Varying a minibinder against a GNAT family N-acetyltransferase

The target was a GNAT family N-acetyltransferase: MIRPAGPGEAEAVAALHARARATYYPDGLPRLDVDWTDAWRGSIERPDGEVLCGVRDGEIVAVASFRTPEGEPADTVKLYQFHVSPDRWRAGLGSALHAACVERWLAGGRRTAVLDVHVDNRRAQAFYARQGWAPDPEHPPAEDDHHLSLRWTPPGEWTKLLERSCTGRRESPSGTSGREP

The starting binder was: LKGMTPEERKAYVDKEHKKYMRLVKEGKKQFQDNKKNKGHYDLELAMKVLFWIALVQELDKMM

Predicted starting complex, target first:
Amino acid sequence: MIRPAGPGEAEAVAALHARARATYYPDGLPRLDVDWTDAWRGSIERPDGEVLCGVRDGEIVAVASFRTPEGEPADTVKLYQFHVSPDRWRAGLGSALHAACVERWLAGGRRTAVLDVHVDNRRAQAFYARQGWAPDPEHPPAEDDHHLSLRWTPPGEWTKLLERSCTGRRESPSGTSGREP
Amino acid sequence: LKGMTPEERKAYVDKEHKKYMRLVKEGKKQFQDNKKNKGHYDLELAMKVLFWIALVQELDKMM
């Protein structure tokens, strides 16, 4: 089941996020004194964004967070967080969560989605490629950039539907926000 | 970075280490200022600082 997360679920979401983070640090987690529950509650409570969670057996096992970055066109969304519990990676939960994000983006009139993924995170890169993401031509990799910027646009049939219903179709060029090292 | 002399590699590693040590220090300060000003920690800034700490740890292994 994929649904919006509530503020009372911030602790469970933070615990899932910690398990996902641990897969990126084979020599141990870096220490940072953060109240991760508080940080996730802040994200869940933002009126300008959405946090979706995947639930299996009464447990939160997946989370996505997205919103329009400040200063970007309203029809652009950035996928800031996308995590699936490591013990659920081969159960199709990632694809289900991504499809739910796409449904929300299309319902909200979004024409473009963007994300940043670490250059060494081949698993995530392969997953995003299978979901139709491609390198963002407006933000090619820089020599000292540790992340790749990816772009997703609706399939052709969805593009035709969006063009018929879209008003105020003015887009600013995407900025450099969210790409700072 | 392949093809560097040992001296060139050391200089590169030292330069990157100093860069990310500074970013960690500045990011931690900004992170705490956001908590004071907005009442909660900024998730995306926390993730950036965490990533920079990881880079520092990796560079420490090269030194």
């Amino acid at each position: 089941m994929i649904r919006p997360a509530g503020p009372g679920e911030a602790e469970a979401v933070a615990a899932l996020h910690a398990r996902a983070r641990a897969t990126y640090y084979p020599d141990g987690l870096p220490r940072l004194d953060v109240d991760w529950t508080d940080a996730w509650r802040g994200s869940i409570e933002r009126p300008d964004g959405e946090v979706l969670c995947g639930v299996r057996d009464g447990e939160i096992v997946a989370v996505a967070s997205f919103r329009t970055p400040e200063g970007e066109p309203a029809d652009t969304v950035k996928l800031y967080q996308f995590h699936v519990s490591p013990d659920r990676w081969r159960a199709g939960l990632g694809s289900a969560l991504h499809a739910a994000c796409v449904e929300r983006w299309l319902a909200g009139g979004r024409r473009t989605a963007v994300l940043d993924v670490h250059v060494d995170n081949r698993r995530a890169q392969a997953f995003y490629a299978r979901q139709g993401w491609a390198p963002d031509p407006e933000h090619p990799p820089a020599e000292d950039d540790h992340h790749l910027s990816l772009r997703w646009t609706p399939p052709g049939e969805w593009t035709k539907l969006l063009e018929r219903s879209c008003t105020g179709r003015r887009e600013s060029p995407s900025g450099t926000s969210g790409r700072e090292p | 970075l392949k093809g560097m002399t040992p001296e060139e590699r050391k200089a590169y590693v030292d330069k990157e280490h100093k860069k990310y040590m500074r970013l960690v220090k500045e990011g931690k300060k900004q992170f705490q200022d956001n908590k004071k000003n907005k009442g909660h920690y900024d998730l995306e800034l926390a993730m950036k600082v965490l990533f920079w700490i990881a880079l520092v740890q990796e560079l420490d292994k090269m030194m």

Every structure and every verdict on binding here was computed rather than measured.

Round 1 mutated the binder with H40Q/K61G, and it was predicted to bind far less strongly. In the binder's loop, H40 had rested on target G42, while K61 in its second helix had formed a salt bridge with target D27. Glycine cannot make that bridge, but the variant could not be placed reliably, leaving each mutation's share unknown.

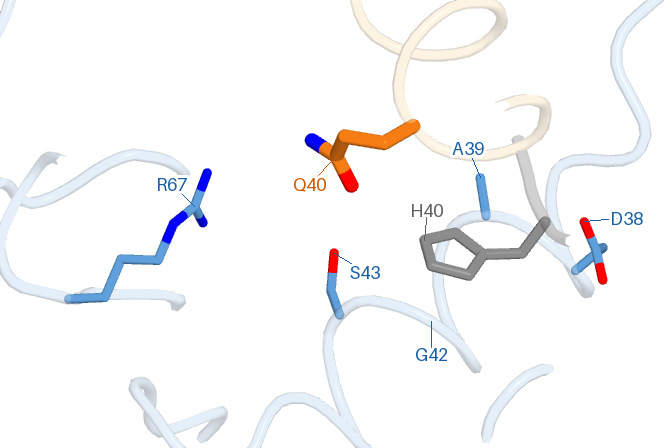
H40Q overlaid on the earlier pose, with the old side chain gray, the new one orange and target D38, A39, G42, S43 and R67 blue. These views use one predicted model apiece and draw its polar contacts as dashes; a bond that most other predictions lack is treated as absent in the text.

I'd call round 2, Y41L/Q57L, a predicted winner, and it became the baseline. The loop leucine kept tyrosine's contact with target V34 and backbone hydrogen bond to D38, trading D35 for A39. Binder L57 lay against target P30, as glutamine had. Leucine may suit that nonpolar ring better, though neither mutation was tested alone.

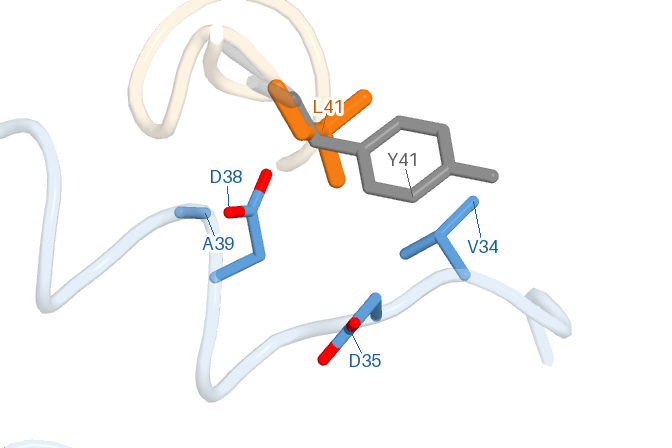
Y41L beside target V34, D35, D38 and A39.

In round 3, G39R/M47H was predicted to weaken binding sharply, leaving no credible complex. Binder M47, in the second helix, had nestled against target H17, R21 and W36, where a rigid, polar ring might fit poorly. Binder G39 had only grazed target D38, but glycine may have helped the loop turn.

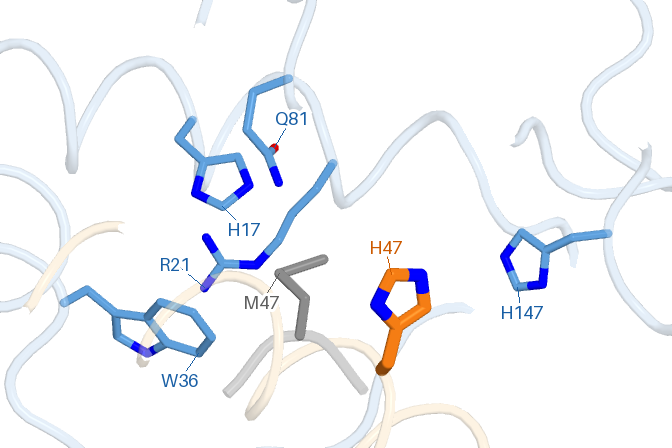
M47H overlaid on the earlier pose, near target H17, R21, W36, Q81 and H147.

With F51L installed in round 4, the model gave an inferior binder. The second helix's F51 had sat against target H118, H146 and H147, whereas leucine merely brushed Y25 and H147. This histidine cluster seemed to prefer a broad aromatic face.

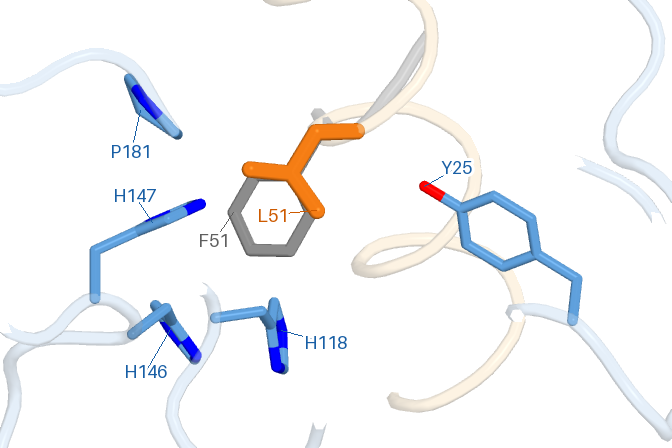
F51L beside target Y25, H118, H146, H147 and P181.

Under round 5's A46R/F51Y/L55I, predicted binding was strongly disfavoured, with no dependable placement. Binder A46 had touched target W36, F51 the histidine cluster, and L55 target H146. A long, charged arginine could have crowded the tryptophan, but the changes facing the histidines might also have hurt.

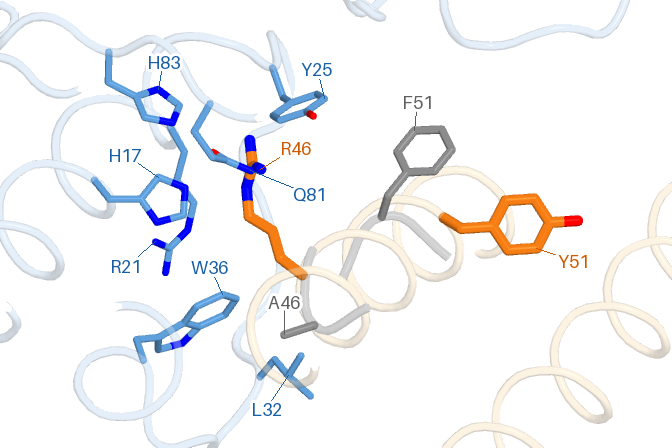
F51Y and A46R overlaid on the earlier pose, near target H17, R21, Y25, L32, W36, Q81 and H83.

Round 6, E44Y versus the baseline: far weaker in the prediction. Binder E44, early in the second helix, had leaned on target Y80 and hydrogen bonded to Q81. No convincing complex emerged with tyrosine, perhaps because its stiff, bulky ring could not reproduce that polar fit.

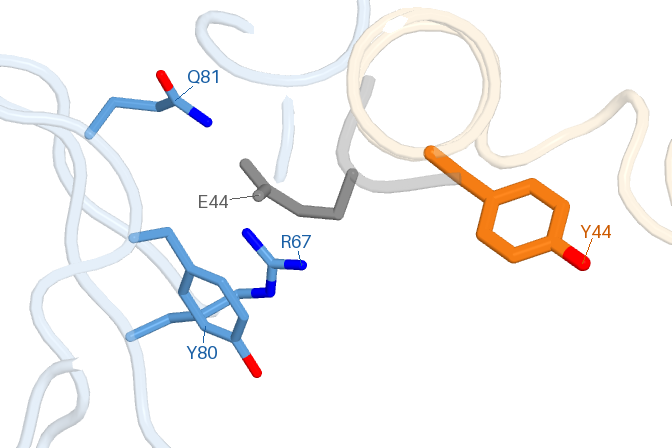
E44Y overlaid on the earlier pose, near target R67, Y80 and Q81.

Bearing F31V in round 7, the binder had about the same computed affinity, and the baseline stayed. F31, in the first helix, had covered target L32 and V34, while valine only skimmed V34. Binder K28 picked up target L32 and binder L50 reached target R21, possibly compensating.

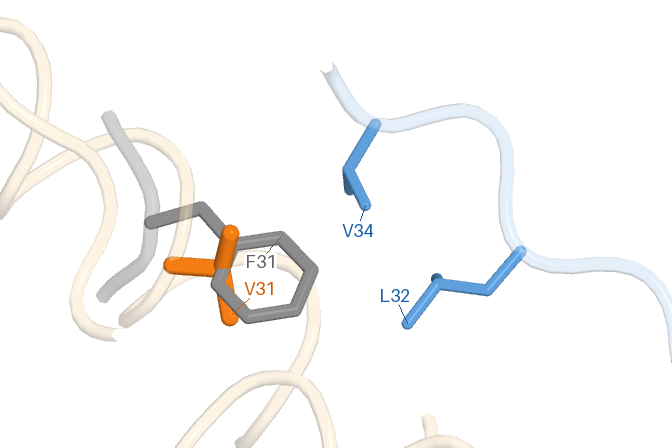
F31V beside target L32 and V34.

I'd call round 8, A46S/M47F/A54I, a heavy loser for predicted binding. Binder A46 and M47 had shared target W36, and binder A54 had met target P30. Another ring at 47 might have been hard to accommodate, but without a trustworthy structure or separate tests the cause stayed open.

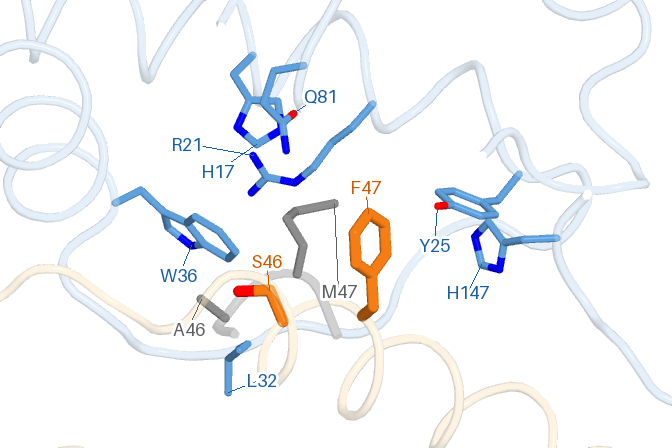
M47F and A46S overlaid on the earlier pose, near target H17, R21, Y25, L32, W36, Q81 and H147.

In round 9, M47Y/I53F/A54W was predicted to weaken binding greatly, and no reliable arrangement emerged. Binder I53 and A54 had both contacted target P30, with binder M47 over by target W36. So much added aromatic bulk may have kept the second helix from settling against the target.

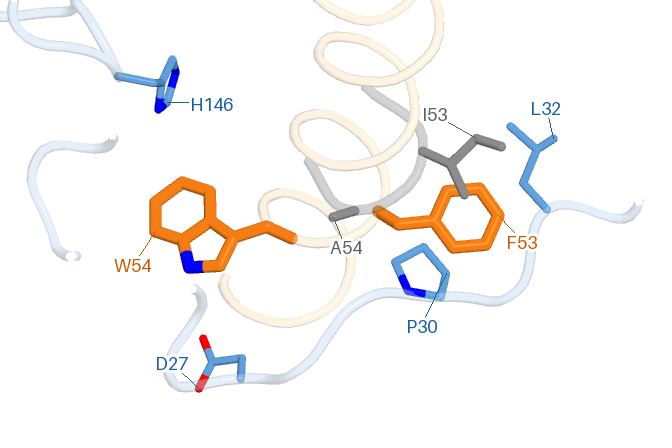
I53F and A54W overlaid on the earlier pose, near target D27, P30, L32 and H146.

With L41V/L57F in round 10, the design was expected to be a poorer binder. The shorter valine kept the backbone hydrogen bond to target D38 but lost V34, and phenylalanine hardly reached target P30. Binder K35 also lost its salt bridge to target D38, suggesting a looser hold around the loop.

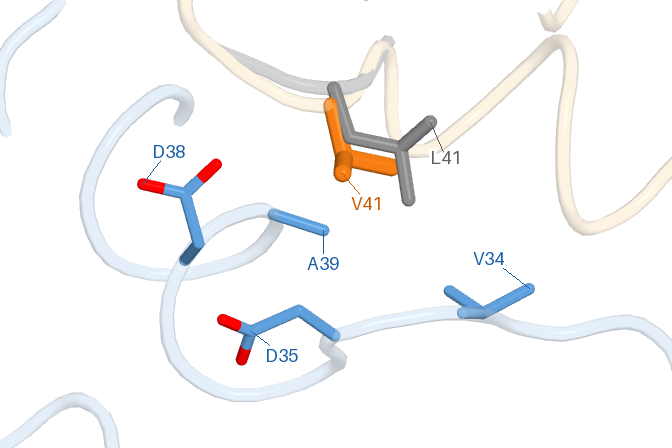
L41V beside target V34, D35, D38 and A39.

Under round 11's G27V/A54G/L57N, the modelled interaction was heavily disfavoured. Binder positions 54 and 57 both slipped to glancing contact with target P30, plausibly from losing nonpolar surface. Position 27 made no lasting contact before or after, yet F31 on the same binder helix let go of target L32 and V34.

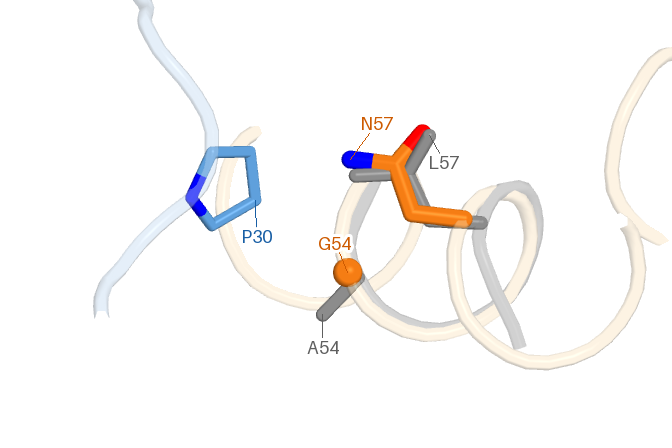
A54G and L57N beside target P30.

Round 12, F31L/M47V/L57Q against the baseline: predicted stronger, so all three were carried forward. Binder V47 kept target R21 and W36 while giving up H17, and binder L50 gained target R21. The new L31 and Q57 only grazed target V34 and P30, respectively. Compact valine may have seated the helix better, but the contacts did not clearly explain the gain.

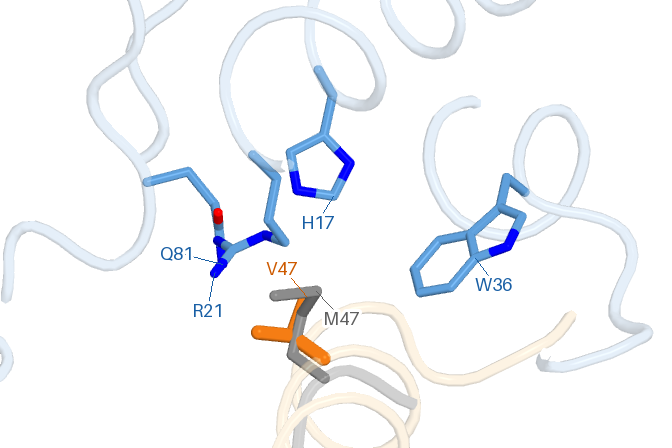
M47V beside target H17, R21, W36 and Q81.

Carrying K28L/F51Y/Q57W in round 13, the binder was predicted to bind much more weakly and found no clear position. Binder K28 had lain along target L32, F51 against the histidines, and Q57 lightly on target P30. Tyrosine at 51 had also featured in round 5, making its hydroxyl a suspect, though never an isolated one.

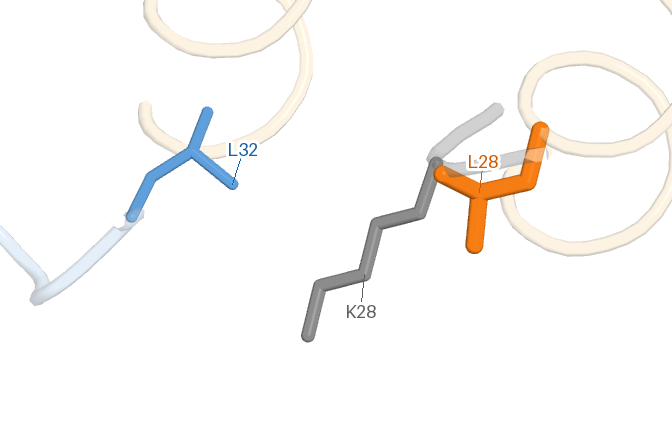
K28L overlaid on the earlier pose, near target L32.

I'd call round 14, L41Y, a winner for predicted binding, and it became the baseline. Tyrosine retained leucine's contacts with target V34, D35 and A39, and added packing against D38 to the backbone hydrogen bond. Binder H40 also gained a hydrogen bond to that aspartate's backbone. The larger ring apparently steadied the loop, so round 2's gain may have come from Q57L or depended on the surrounding sequence.

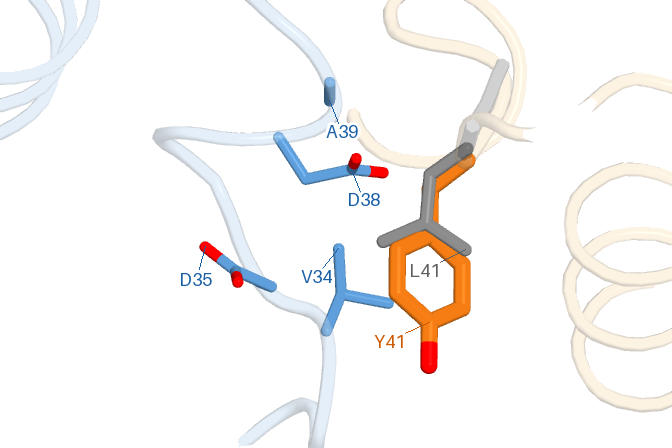
L41Y beside target V34, D35, D38 and A39.

In round 15, L31K/L43R/E44R was predicted to weaken binding severely, with no believable complex. Binder L31 had been peripheral, but L43 had occupied a hydrophobic patch of target W36, A39 and W40, probably a poor home for a charge. E44R also reversed the charge facing target Y80 and Q81.

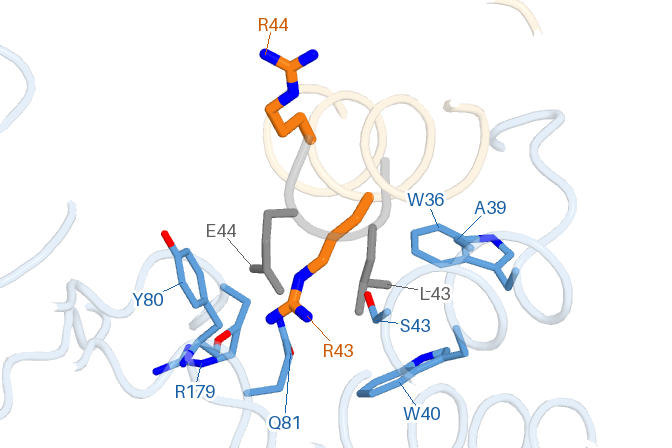
L43R and E44R overlaid on the earlier pose, near target W36, A39, W40, S43, Y80, Q81 and R179.

With L31F/G39N installed in round 16, the prediction was a far inferior binder of uncertain placement. Binder L31 had only brushed target L32 and V34, and binder G39 target D38, so contacts explained little. Earlier baselines had tolerated F31, which pointed tentatively to the lost loop glycine.

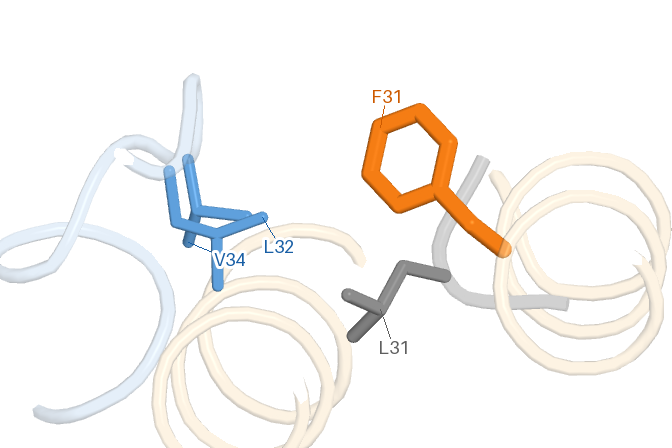
L31F overlaid on the earlier pose, near target L32 and V34.

Under round 17's E44D/L50E/A54F, computed binding was essentially unaffected, and the baseline stood. Binder D44 kept the hydrogen bond to target Q81 and added a salt bridge to R67. Binder E50 paired with target R21, and F54 met target Y25 as alanine had. The cost of stripping water from the charges may have offset the new bridges.

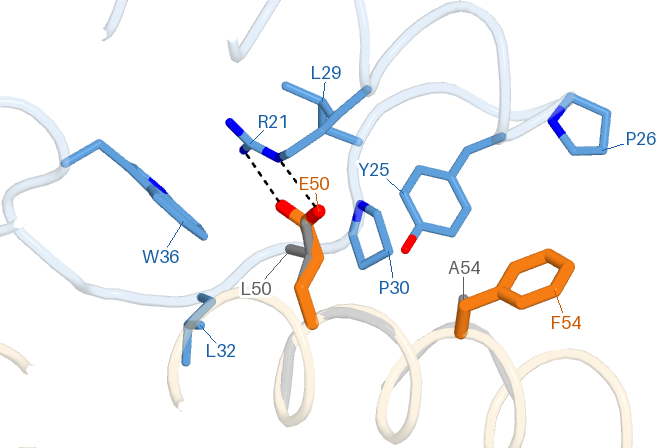
L50E and A54F beside target R21, Y25, P26, L29, P30, L32 and W36.

Round 18, N37R/V49I/L50E versus the baseline: about equivalent in the model, and not kept. Binder position 37 still had no stable contact, and I49 touched target L32 as valine had. Binder E50 again bridged to target R21, while binder H40 lost its hydrogen bonding to target D38, possibly cancelling any benefit.

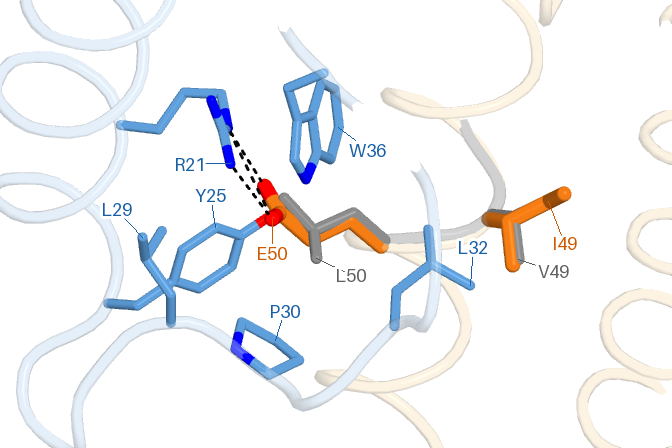
L50E and V49I beside target R21, Y25, L29, P30, L32 and W36.

The best design overall came from round 14: LKGMTPEERKAYVDKEHKKYMRLVKEGKKQLQDNKKNKGHYDLELAVKVLFWIALVQELDKMM

With positions 41 and 57 back to their original residues, it differed from the start only by F31L/M47V, yet its predicted binding was far better and its interface was modelled with confidence.

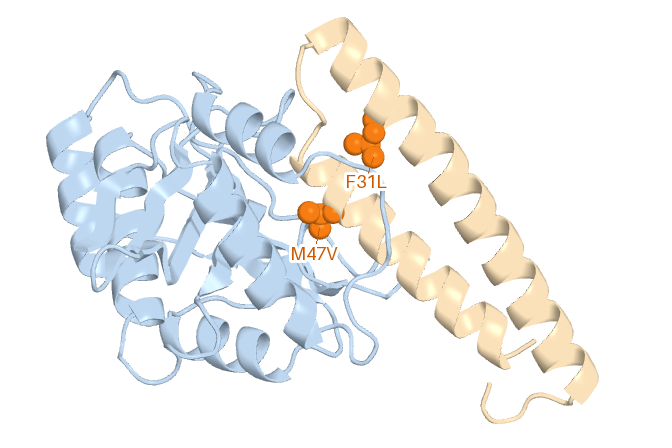
The final complex, with the target pale blue, the binder pale orange and side chains differing from the start as orange spheres.

The predictions favoured a binder whose second helix laid modest nonpolar side chains along the target: L43, A46 and V47 around target W36, and V49, L50 and I53 along the target loop bearing P30 and L32. Single mutations gave the firmest lessons. Binder position 51 preferred phenylalanine to leucine against the histidines, 41 preferred tyrosine to leucine beside target D38, and 44 preferred glutamate to tyrosine at target Q81, with aspartate tolerated in combination. Binder H40 supplied further hydrogen bonds, and K35 and K61 formed salt bridges with target D38 and D27.

Binder position 31 did not need a ring, and extra salt bridges from 44 or 50 brought no net predicted gain in the combinations tried. On the weaker evidence of grouped mutations, the predictions favoured keeping the binder's G39 and avoiding rings at 47, arginine at 43, 44 or 46, and tyrosine at 51.